User: Here is the target, the sulfurtransferase complex subunit TusB from Aliagarivorans: MLHILRHGAGSQQFAECLSALSGDDLLLLIEDGVYASNGFNEQISELDQQQRLYVLSADLDARGLKNGIGQCLDFAGWVRLLESTPSNLTW

And here is the starting minibinder, 93 residues long: SSPEEALEALLEAIENAGGDPNDVIKRLAGESPKAKKKFKAFLMMLGFVFEAHPEAKKVVAKEAIKLLKEEPNFEKVIDKLLNVLDDFVKKNQ

Structure prediction before any mutation:
């Protein structure tokens, strides 16, 4: 399952998303969710170490953020993730 | 937003830009399941972009009108629209 997270650390949506992740799920950070790629959340870091964390580069650029953890994607990469995952959920 | 809502927004934007929204529907109707799945994924992503960047609607619509006339391969139409989005975001930082 692909989880798409639009909210940063400290939000209810962030906490609910991380609680809903299971062992093979992927996480894509978009919009304000991209701040977590530059944060200190341990669970986010573990996802990156497991190659399960993705970040939309357009939203990093829009916020003036440099690349943090996670695999950066362009819009074509986002479409490929959606094609390759059987289901998704948005937070 | 749903893929259905994103499609409605795209068709409306095409019409507002002076194109024929039926061109999208006609092209899609003849496509393989793979191409339809890619287009559905494109619509899902496009819904987020249109919500975050309403001005992207006109840009995508104008390019879609052009590409639907010029590019016979529908998957390439999608790929070129993705490039247009990348360029749009880079220019509007």
């Amino acid at each position: 399952m692909l989880h798409i997270l639009r909210h940063g650390a400290g939000s209810q949506q962030f906490a609910e998303c991380l609680s809903a992740l299971s062992g093979d799920d992927l996480l894509l950070l978009i919009e304000d969710g991209v701040y977590a790629s530059n944060g200190f959340n341990e669970q986010i870091s573990e996802l990156d170490q497991q190659q399960r964390l993705y970040v939309l580069s357009a939203d990093l650029d829009a916020r003036g953020l440099k690349n943090g953890i996670g695999q950066c994607l362009d819009f074509a990469g986002w479409v490929r993730l959606l094609e390759s995952t059987p289901s998704n959920l948005t937070w | 937003s749903s893929p259905e809502e994103a499609l409605e927004a795209l068709l409306e934007a095409i019409e507002n830009a002076g194109g024929d929204p039926n061109d999208v529907i006609k092209r899609l109707a003849g496509e393989s399941p793979k191409a339809k799945k890619k287009f559905k994924a494109f619509l899902m992503m496009l819904g987020f972009v249109f919500e975050a960047h309403p001005e992207a609607k006109k840009v995508v619509a104008k390019e879609a009108i052009k590409l639907l006339k010029e590019e016979p391969n529908f998957e390439k139409v999608i790929d070129k629209l993705l490039n247009v989005l990348d360029d749009f975001v880079k220019k509007n930082q």

Where do they meet?

Reply: The structures here are computed, so every effect on binding is a prediction rather than a measurement. Binder helices 3 and 5 lie against a target helix bearing Phe75, Trp78, Val79, Leu82 and Glu83, with binder Phe48 reaching toward the neighboring strands. Each candidate is compared with the incumbent, the best design so far.

User: Before I put phenylalanine 42 to glutamate on the order sheet, does it hurt binding?

Reply: Yes, predicted binding suffers badly. Binder Phe42 only grazes target Val79, whereas Glu42 presses a charged side chain against that nonpolar residue, probably at a cost. Elsewhere, binder Glu51 gains a salt bridge to target Arg6, but binder Lys37 loses target Glu83 and binder Leu82 loses target Phe75.

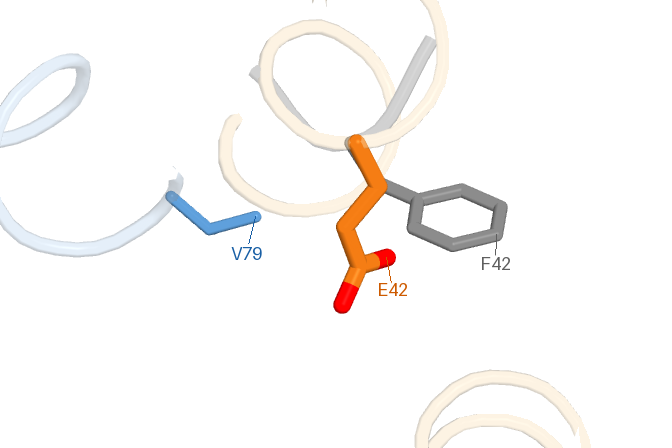
Phenylalanine 42 to glutamate beside target Val79, with the old side chain gray, the new one orange and target residues blue. Each close-up shows one of several predicted models, with close polar atoms joined by dashes; the text goes by what most predictions agree on, which may be fewer bonds.

User: Is binding better after glutamine 93 to asparagine, or not?

Reply: Not better; it is predicted to be about unchanged. The binder's last residue trades contact with target Asp61 for Ala62, and binder Ala41 slips off target Leu82. Either amide seems acceptable at this edge.

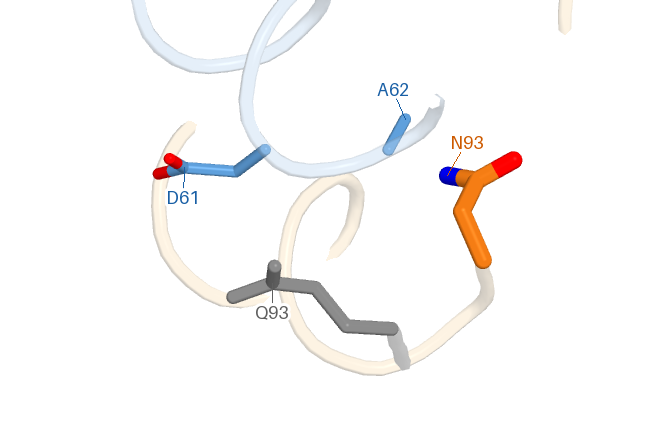
Glutamine 93 to asparagine, with target Asp61 and Ala62.

User: If the binder carried glutamate 55 to lysine, would binding get stronger?

Reply: Yes, it is predicted to strengthen, making this the incumbent. Neither side chain, on binder helix 4, touches the target steadily, though binder Gln93 gains a hydrogen bond to the backbone of target Ala62. Lysine may suit the rather acidic target better, but local contacts don't explain the gain.

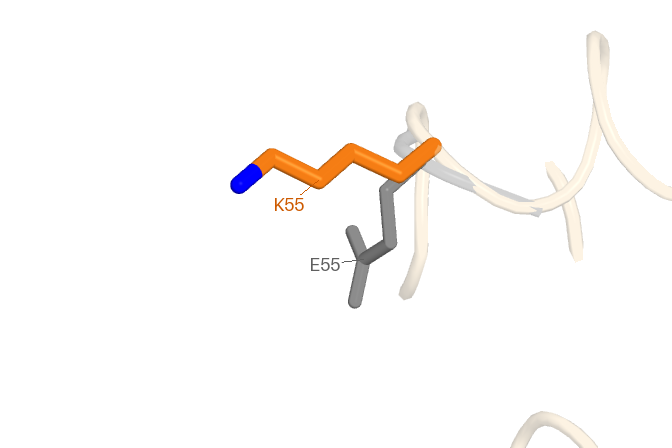
Glutamate 55 to lysine, with no target residue near enough to draw.

User: I'm deciding whether to order leucine 85 to arginine with glutamine 93 to leucine. Better or worse than the incumbent?

Reply: Much worse by prediction, with no reliable placement on the target. In the incumbent, binder Leu85 rests on target Phe75 and binder Gln93 hydrogen-bonds to target Ala62. One replacement puts charge at a nonpolar contact and the other removes a polar side chain; either could be responsible.

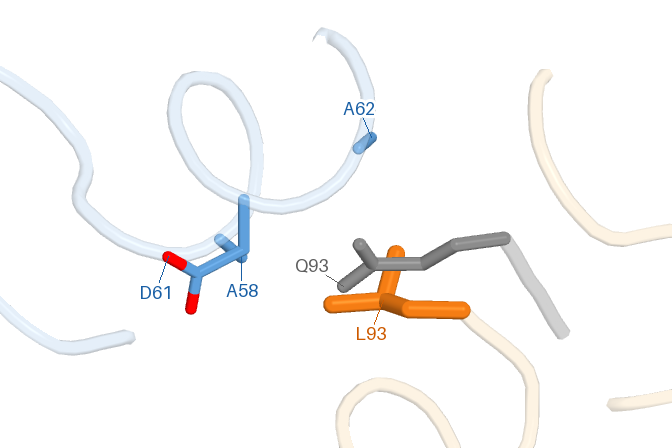
Glutamine 93 to leucine, with target Ala58, Asp61 and Ala62.

User: What's your best estimate: does alanine 52 to lysine strengthen, weaken or preserve binding?

Reply: Strengthens, by this estimate, so Lys52 joins Lys55 in the incumbent. Binder Ala52 hardly reaches target Glu31, while the longer lysine lies against it. Their opposite charges plausibly outweigh the repulsion from nearby target Arg63.

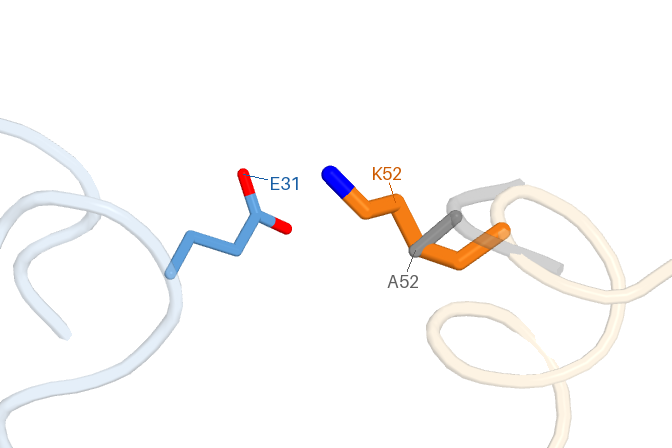
Alanine 52 to lysine, with target Glu31.

User: I'm worried phenylalanine 48 to tyrosine with leucine 82 to lysine might wreck binding. Should I be?

Reply: Yes, binding is predicted to worsen sharply, and the binder's position becomes uncertain. Binder Phe48 normally sits among target Arg6, Ile30, Trp78 and Thr90, and binder Leu82 covers target Phe75, Ala76 and Val79. Both replacements bring polar groups to largely greasy surfaces, and their effects can't be separated.

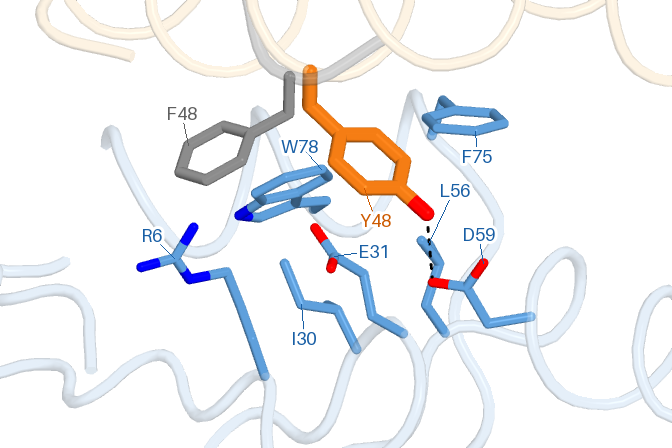
Phenylalanine 48 to tyrosine, with target residues including Arg6, Ile30, Phe75 and Trp78.

User: Before I order alanine 41 to leucine, does it hurt binding?

Reply: Yes, the predicted loss is large. Binder Ala41 touches target Leu82, and leucine adds target Val79 and Glu83. But binder Lys37 and Lys38 both lose their hold on Glu83, even as binder Lys52 forms a salt bridge with target Glu31. The extra bulk probably wedges this end of the helix away.

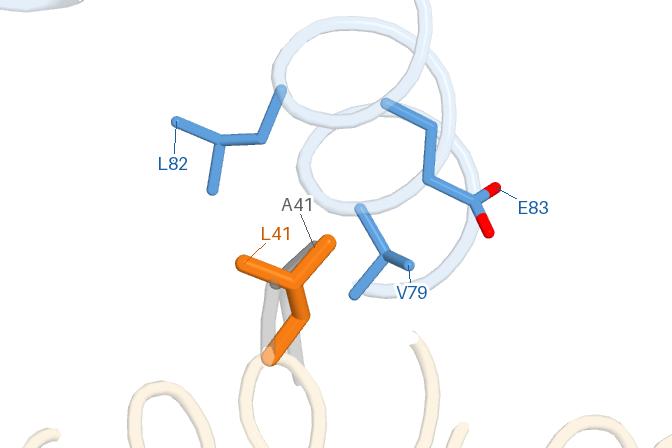
Alanine 41 to leucine, with target Val79, Leu82 and Glu83.

User: Is binding better after lysine 38 to histidine with valine 89 to phenylalanine?

Reply: No, the prediction is about the same, so the incumbent stays. Binder His38 adds a hydrogen bond to its existing partner, target Glu83, and binder Phe89 reaches target Ala58 as well as Phe75. Meanwhile, binder Lys37 loses its hydrogen bond to the Glu83 backbone and binder Leu82 leaves target Val79, so gains and losses may cancel.

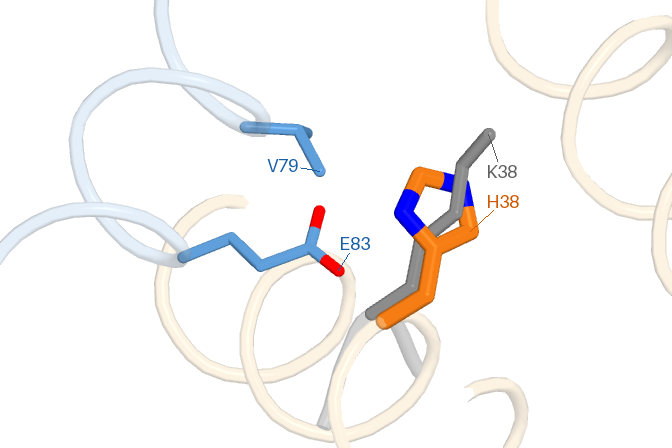
Lysine 38 to histidine, with target Val79 and Glu83.

User: With glutamate 51 to arginine and valine 89 to alanine, would binding get stronger?

Reply: No, it is expected to stay about level. Binder Glu51 forms a salt bridge with target Arg6; Arg51 faces that like charge instead, but pairs with target Glu31, as does binder Lys52. One attraction seems to replace another. Binder Ala89 still touches target Phe75, as valine does.

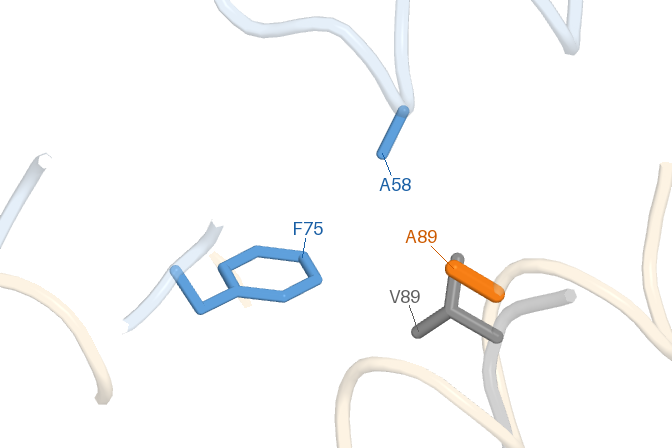
Valine 89 to alanine, with target Ala58 and Phe75.

User: I'm considering alanine 41 to leucine with leucine 82 to glutamate. Does that candidate bind better or worse?

Reply: Worse; predicted binding drops steeply, and no dependable complex emerges. Binder Leu41, facing target Leu82, is already damaging alone. Binder Glu82 also offers a charge to the nonpolar patch of target Phe75, Ala76 and Val79, though its share of the loss is unknown.

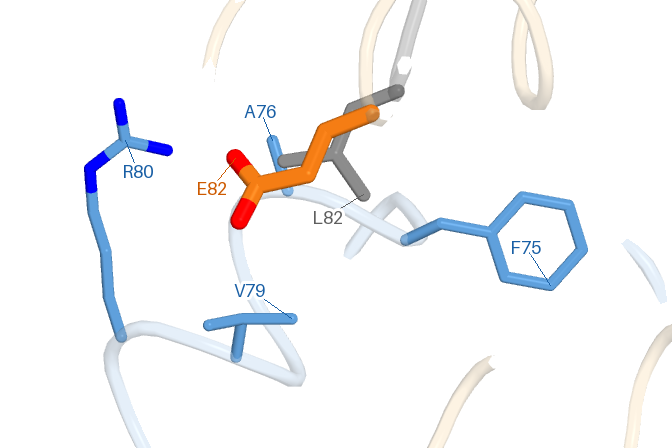
Leucine 82 to glutamate, with target Phe75, Ala76, Val79 and Arg80.

User: Would you estimate that aspartate 86 to leucine strengthens, weakens or preserves binding?

Reply: Weakens it greatly, by this estimate, leaving the binding arrangement unresolved. Binder Asp86 touches target Phe75 and sits near the like charge of target Asp74. Leucine removes that repulsion, but it cannot hydrogen-bond and may be a poor neighbor for a carboxylate and exposed backbone.

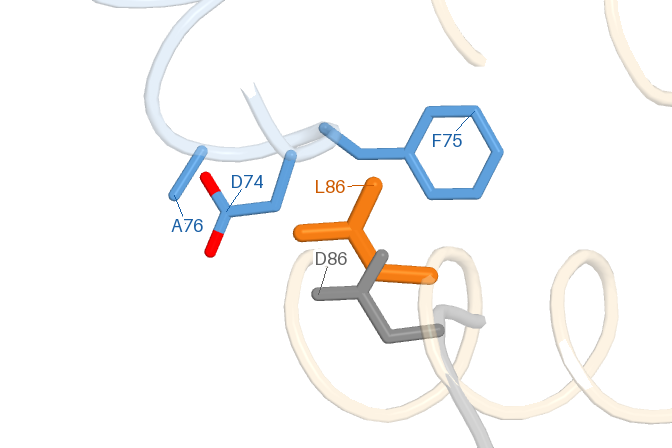
Aspartate 86 to leucine, laid onto the incumbent's pose, with target Asp74, Phe75 and Ala76.

User: Should I worry about methionine 44 to proline with phenylalanine 48 to tryptophan?

Reply: Yes, binding is predicted to worsen. Binder Pro44 gives up methionine's contact with target Leu82, and proline tends to distort helices. Binder Trp48 keeps target Trp78 but shifts from Arg6, Ile30 and Thr90 toward Leu56, Asp59 and Phe75, hydrogen-bonding to Glu31. Binder Met45 also loses target Val79. Neither replacement can be blamed alone.

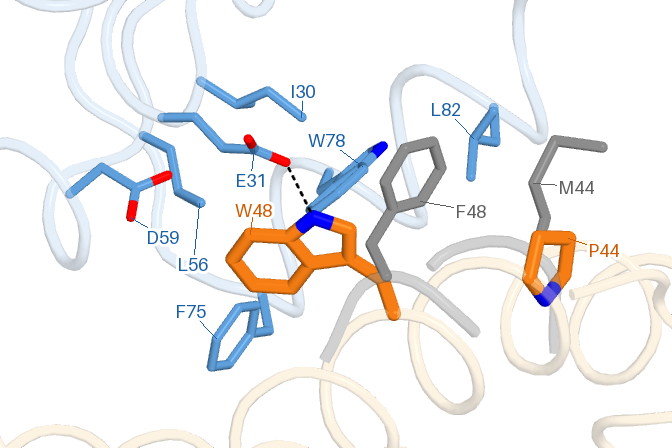
Methionine 44 to proline and phenylalanine 48 to tryptophan, with target residues including Glu31, Phe75, Trp78 and Leu82.

User: Before phenylalanine 48 to tyrosine with aspartate 86 to arginine goes on the order sheet, does it hurt?

Reply: Yes, predicted binding falls a long way. Binder Tyr48 hydrogen-bonds to target Asp59 while leaving Arg6 and Thr90. Binder Arg86 turns repulsion from target Asp74 into a salt bridge but loses contact with Phe75. The new polar bonds may not repay the cost of shedding water and rearranging the packing, though the contacts don't settle the cause.

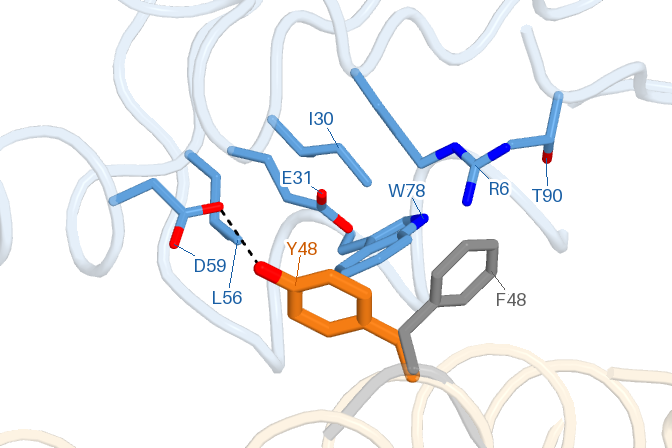
Phenylalanine 48 to tyrosine, with target residues including Arg6, Ile30, Asp59 and Trp78.

User: Is binding better after leucine 82 to phenylalanine, or not?

Reply: Not. It is predicted to be far worse, with no trustworthy fit to the target. Phenylalanine is hydrophobic too, so the space against target Phe75, Ala76 and Val79 probably needs leucine's size and shape as well as its nonpolar character.

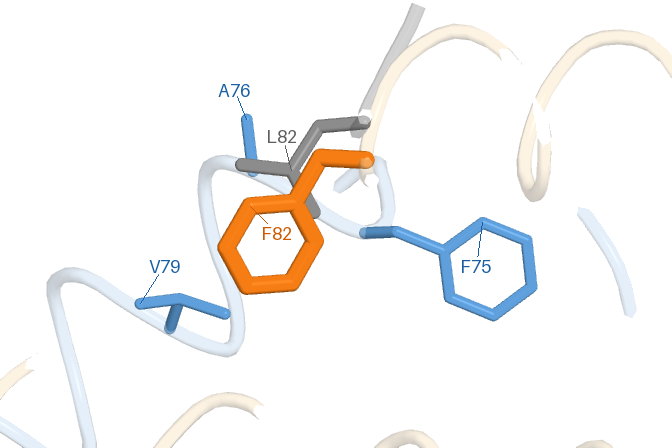
Leucine 82 to phenylalanine, with target Phe75, Ala76 and Val79.

User: If the binder carried aspartate 86 to glutamine, would binding strengthen?

Reply: No, it is predicted to stay about the same, and the incumbent stands. Binder Gln86 sheds the repulsion from target Asp74, keeps contact with target Phe75 and hydrogen-bonds to its backbone. Compared with leucine, this suggests that polarity matters here, while removing the charge is not enough for a gain.

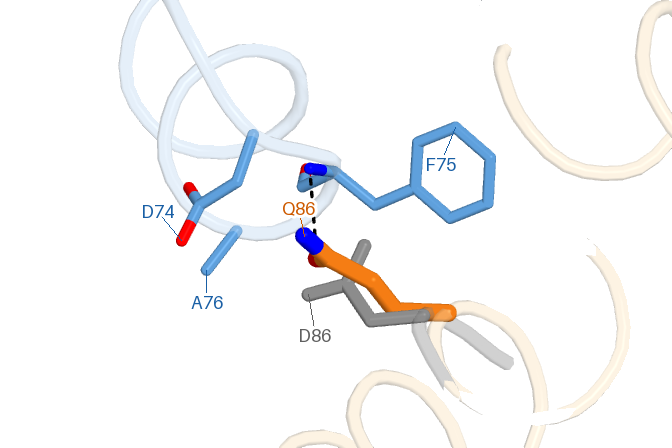
Aspartate 86 to glutamine, with target Asp74, Phe75 and Ala76.

User: I'm weighing methionine 45 to phenylalanine with leucine 82 to histidine. Better or worse than the incumbent?

Reply: Far worse in the prediction, which finds no convincing docked position. Binder Met45 lies on target Phe75, Trp78 and Val79, beside the patch that binder Leu82 covers. Rigid rings may crowd this shared surface, but either replacement could account for the loss.

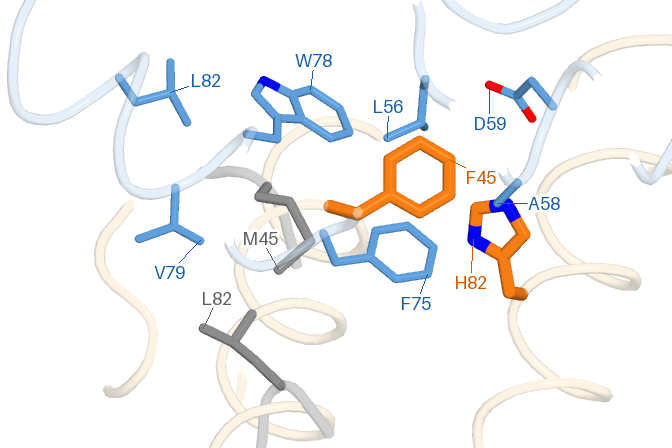
Methionine 45 to phenylalanine and leucine 82 to histidine, with target residues including Phe75, Trp78 and Val79.

User: What's your estimate for leucine 82 to arginine with leucine 85 to glutamine: stronger, weaker or preserved?

Reply: Much weaker, by this estimate, and the complex is again poorly defined. Both binder leucines shield target Phe75. Swapping them together for polar side chains likely strips that ring of its hydrophobic cover.

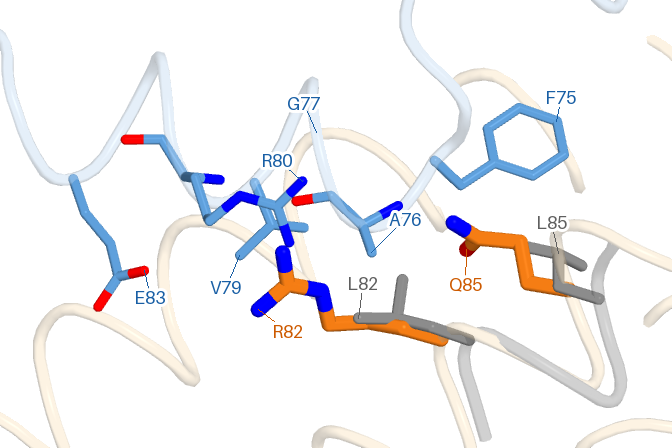
Leucine 82 to arginine and leucine 85 to glutamine, laid onto the incumbent's pose, with target residues including Phe75, Ala76 and Val79.

User: I'm worried methionine 45 to valine with aspartate 86 to asparagine might wreck binding. Should I be?

Reply: No, the pair is predicted to enhance it and becomes the incumbent. The smaller binder Val45 keeps target Phe75, Trp78 and Val79, while binder Phe48 leaves target Thr90 and gains Glu31, Leu56 and Phe75. Binder Asn86 replaces repulsion with hydrogen bonds to target Asp74 and the Phe75 backbone. Both changes plausibly help, but neither is tested alone.

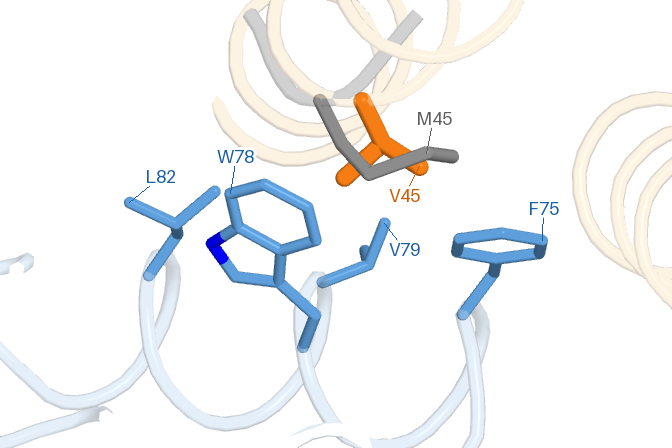
Methionine 45 to valine, with target Phe75, Trp78, Val79 and Leu82.

User: Before I order valine 89 to glycine, does it hurt binding?

Reply: Yes, predicted binding suffers. Binder Val89 touches target Phe75, as alanine and phenylalanine do in earlier candidates, but glycine makes no lasting contact. It may also loosen the end of binder helix 5.

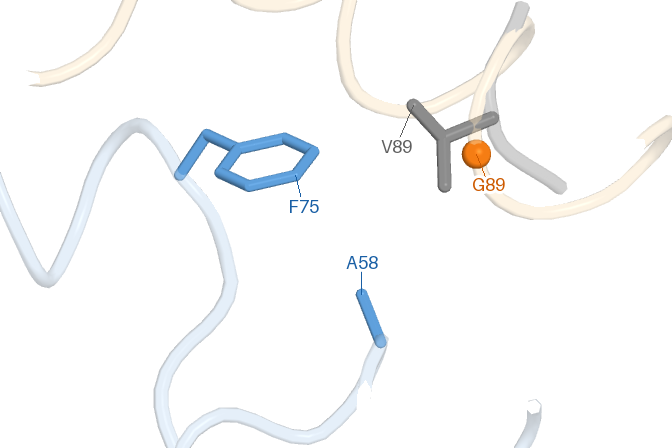
Valine 89 to glycine, with target Ala58 and Phe75.

User: Which design comes out best overall?

Reply: The one combining glutamate 55 to lysine, alanine 52 to lysine, methionine 45 to valine and aspartate 86 to asparagine. It is predicted to bind far better than the start, with a confidently modeled interface.

Its sequence is: SSPEEALEALLEAIENAGGDPNDVIKRLAGESPKAKKKFKAFLMVLGFVFEKHPKAKKVVAKEAIKLLKEEPNFEKVIDKLLNVLNDFVKKNQ

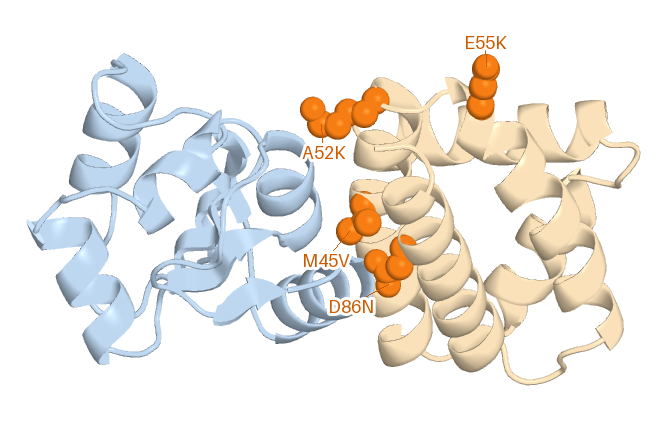
The whole final complex, with the target pale blue, the binder pale orange and side chains differing from the start as orange spheres.

User: So what does this target want from a binder?

Reply: The predictions favor a closely fitted nonpolar core over target Phe75, Trp78 and Val79. On the binder, that means valine or methionine at 45, Phe48, Val49, Leu82, Leu85 and a side chain at 89 that reaches Phe75. A small Ala41 and Met44 meet target Leu82.

Around that core, they favor binder Lys37 and Lys38 by target Glu83, Lys52 forming a salt bridge with target Glu31, and Lys55 away from the interface. Binder position 86 suits a small polar side chain beside target Asp74, with asparagine favored in combination with Val45.

They disfavor binder Leu41, Glu42, Phe82, Leu86 and Gly89. Every candidate that alters binder Phe48, Leu82 or Leu85 also fares worse, although most of those carry a second replacement. Avoid adding bulk or charge to the core merely to gain a contact.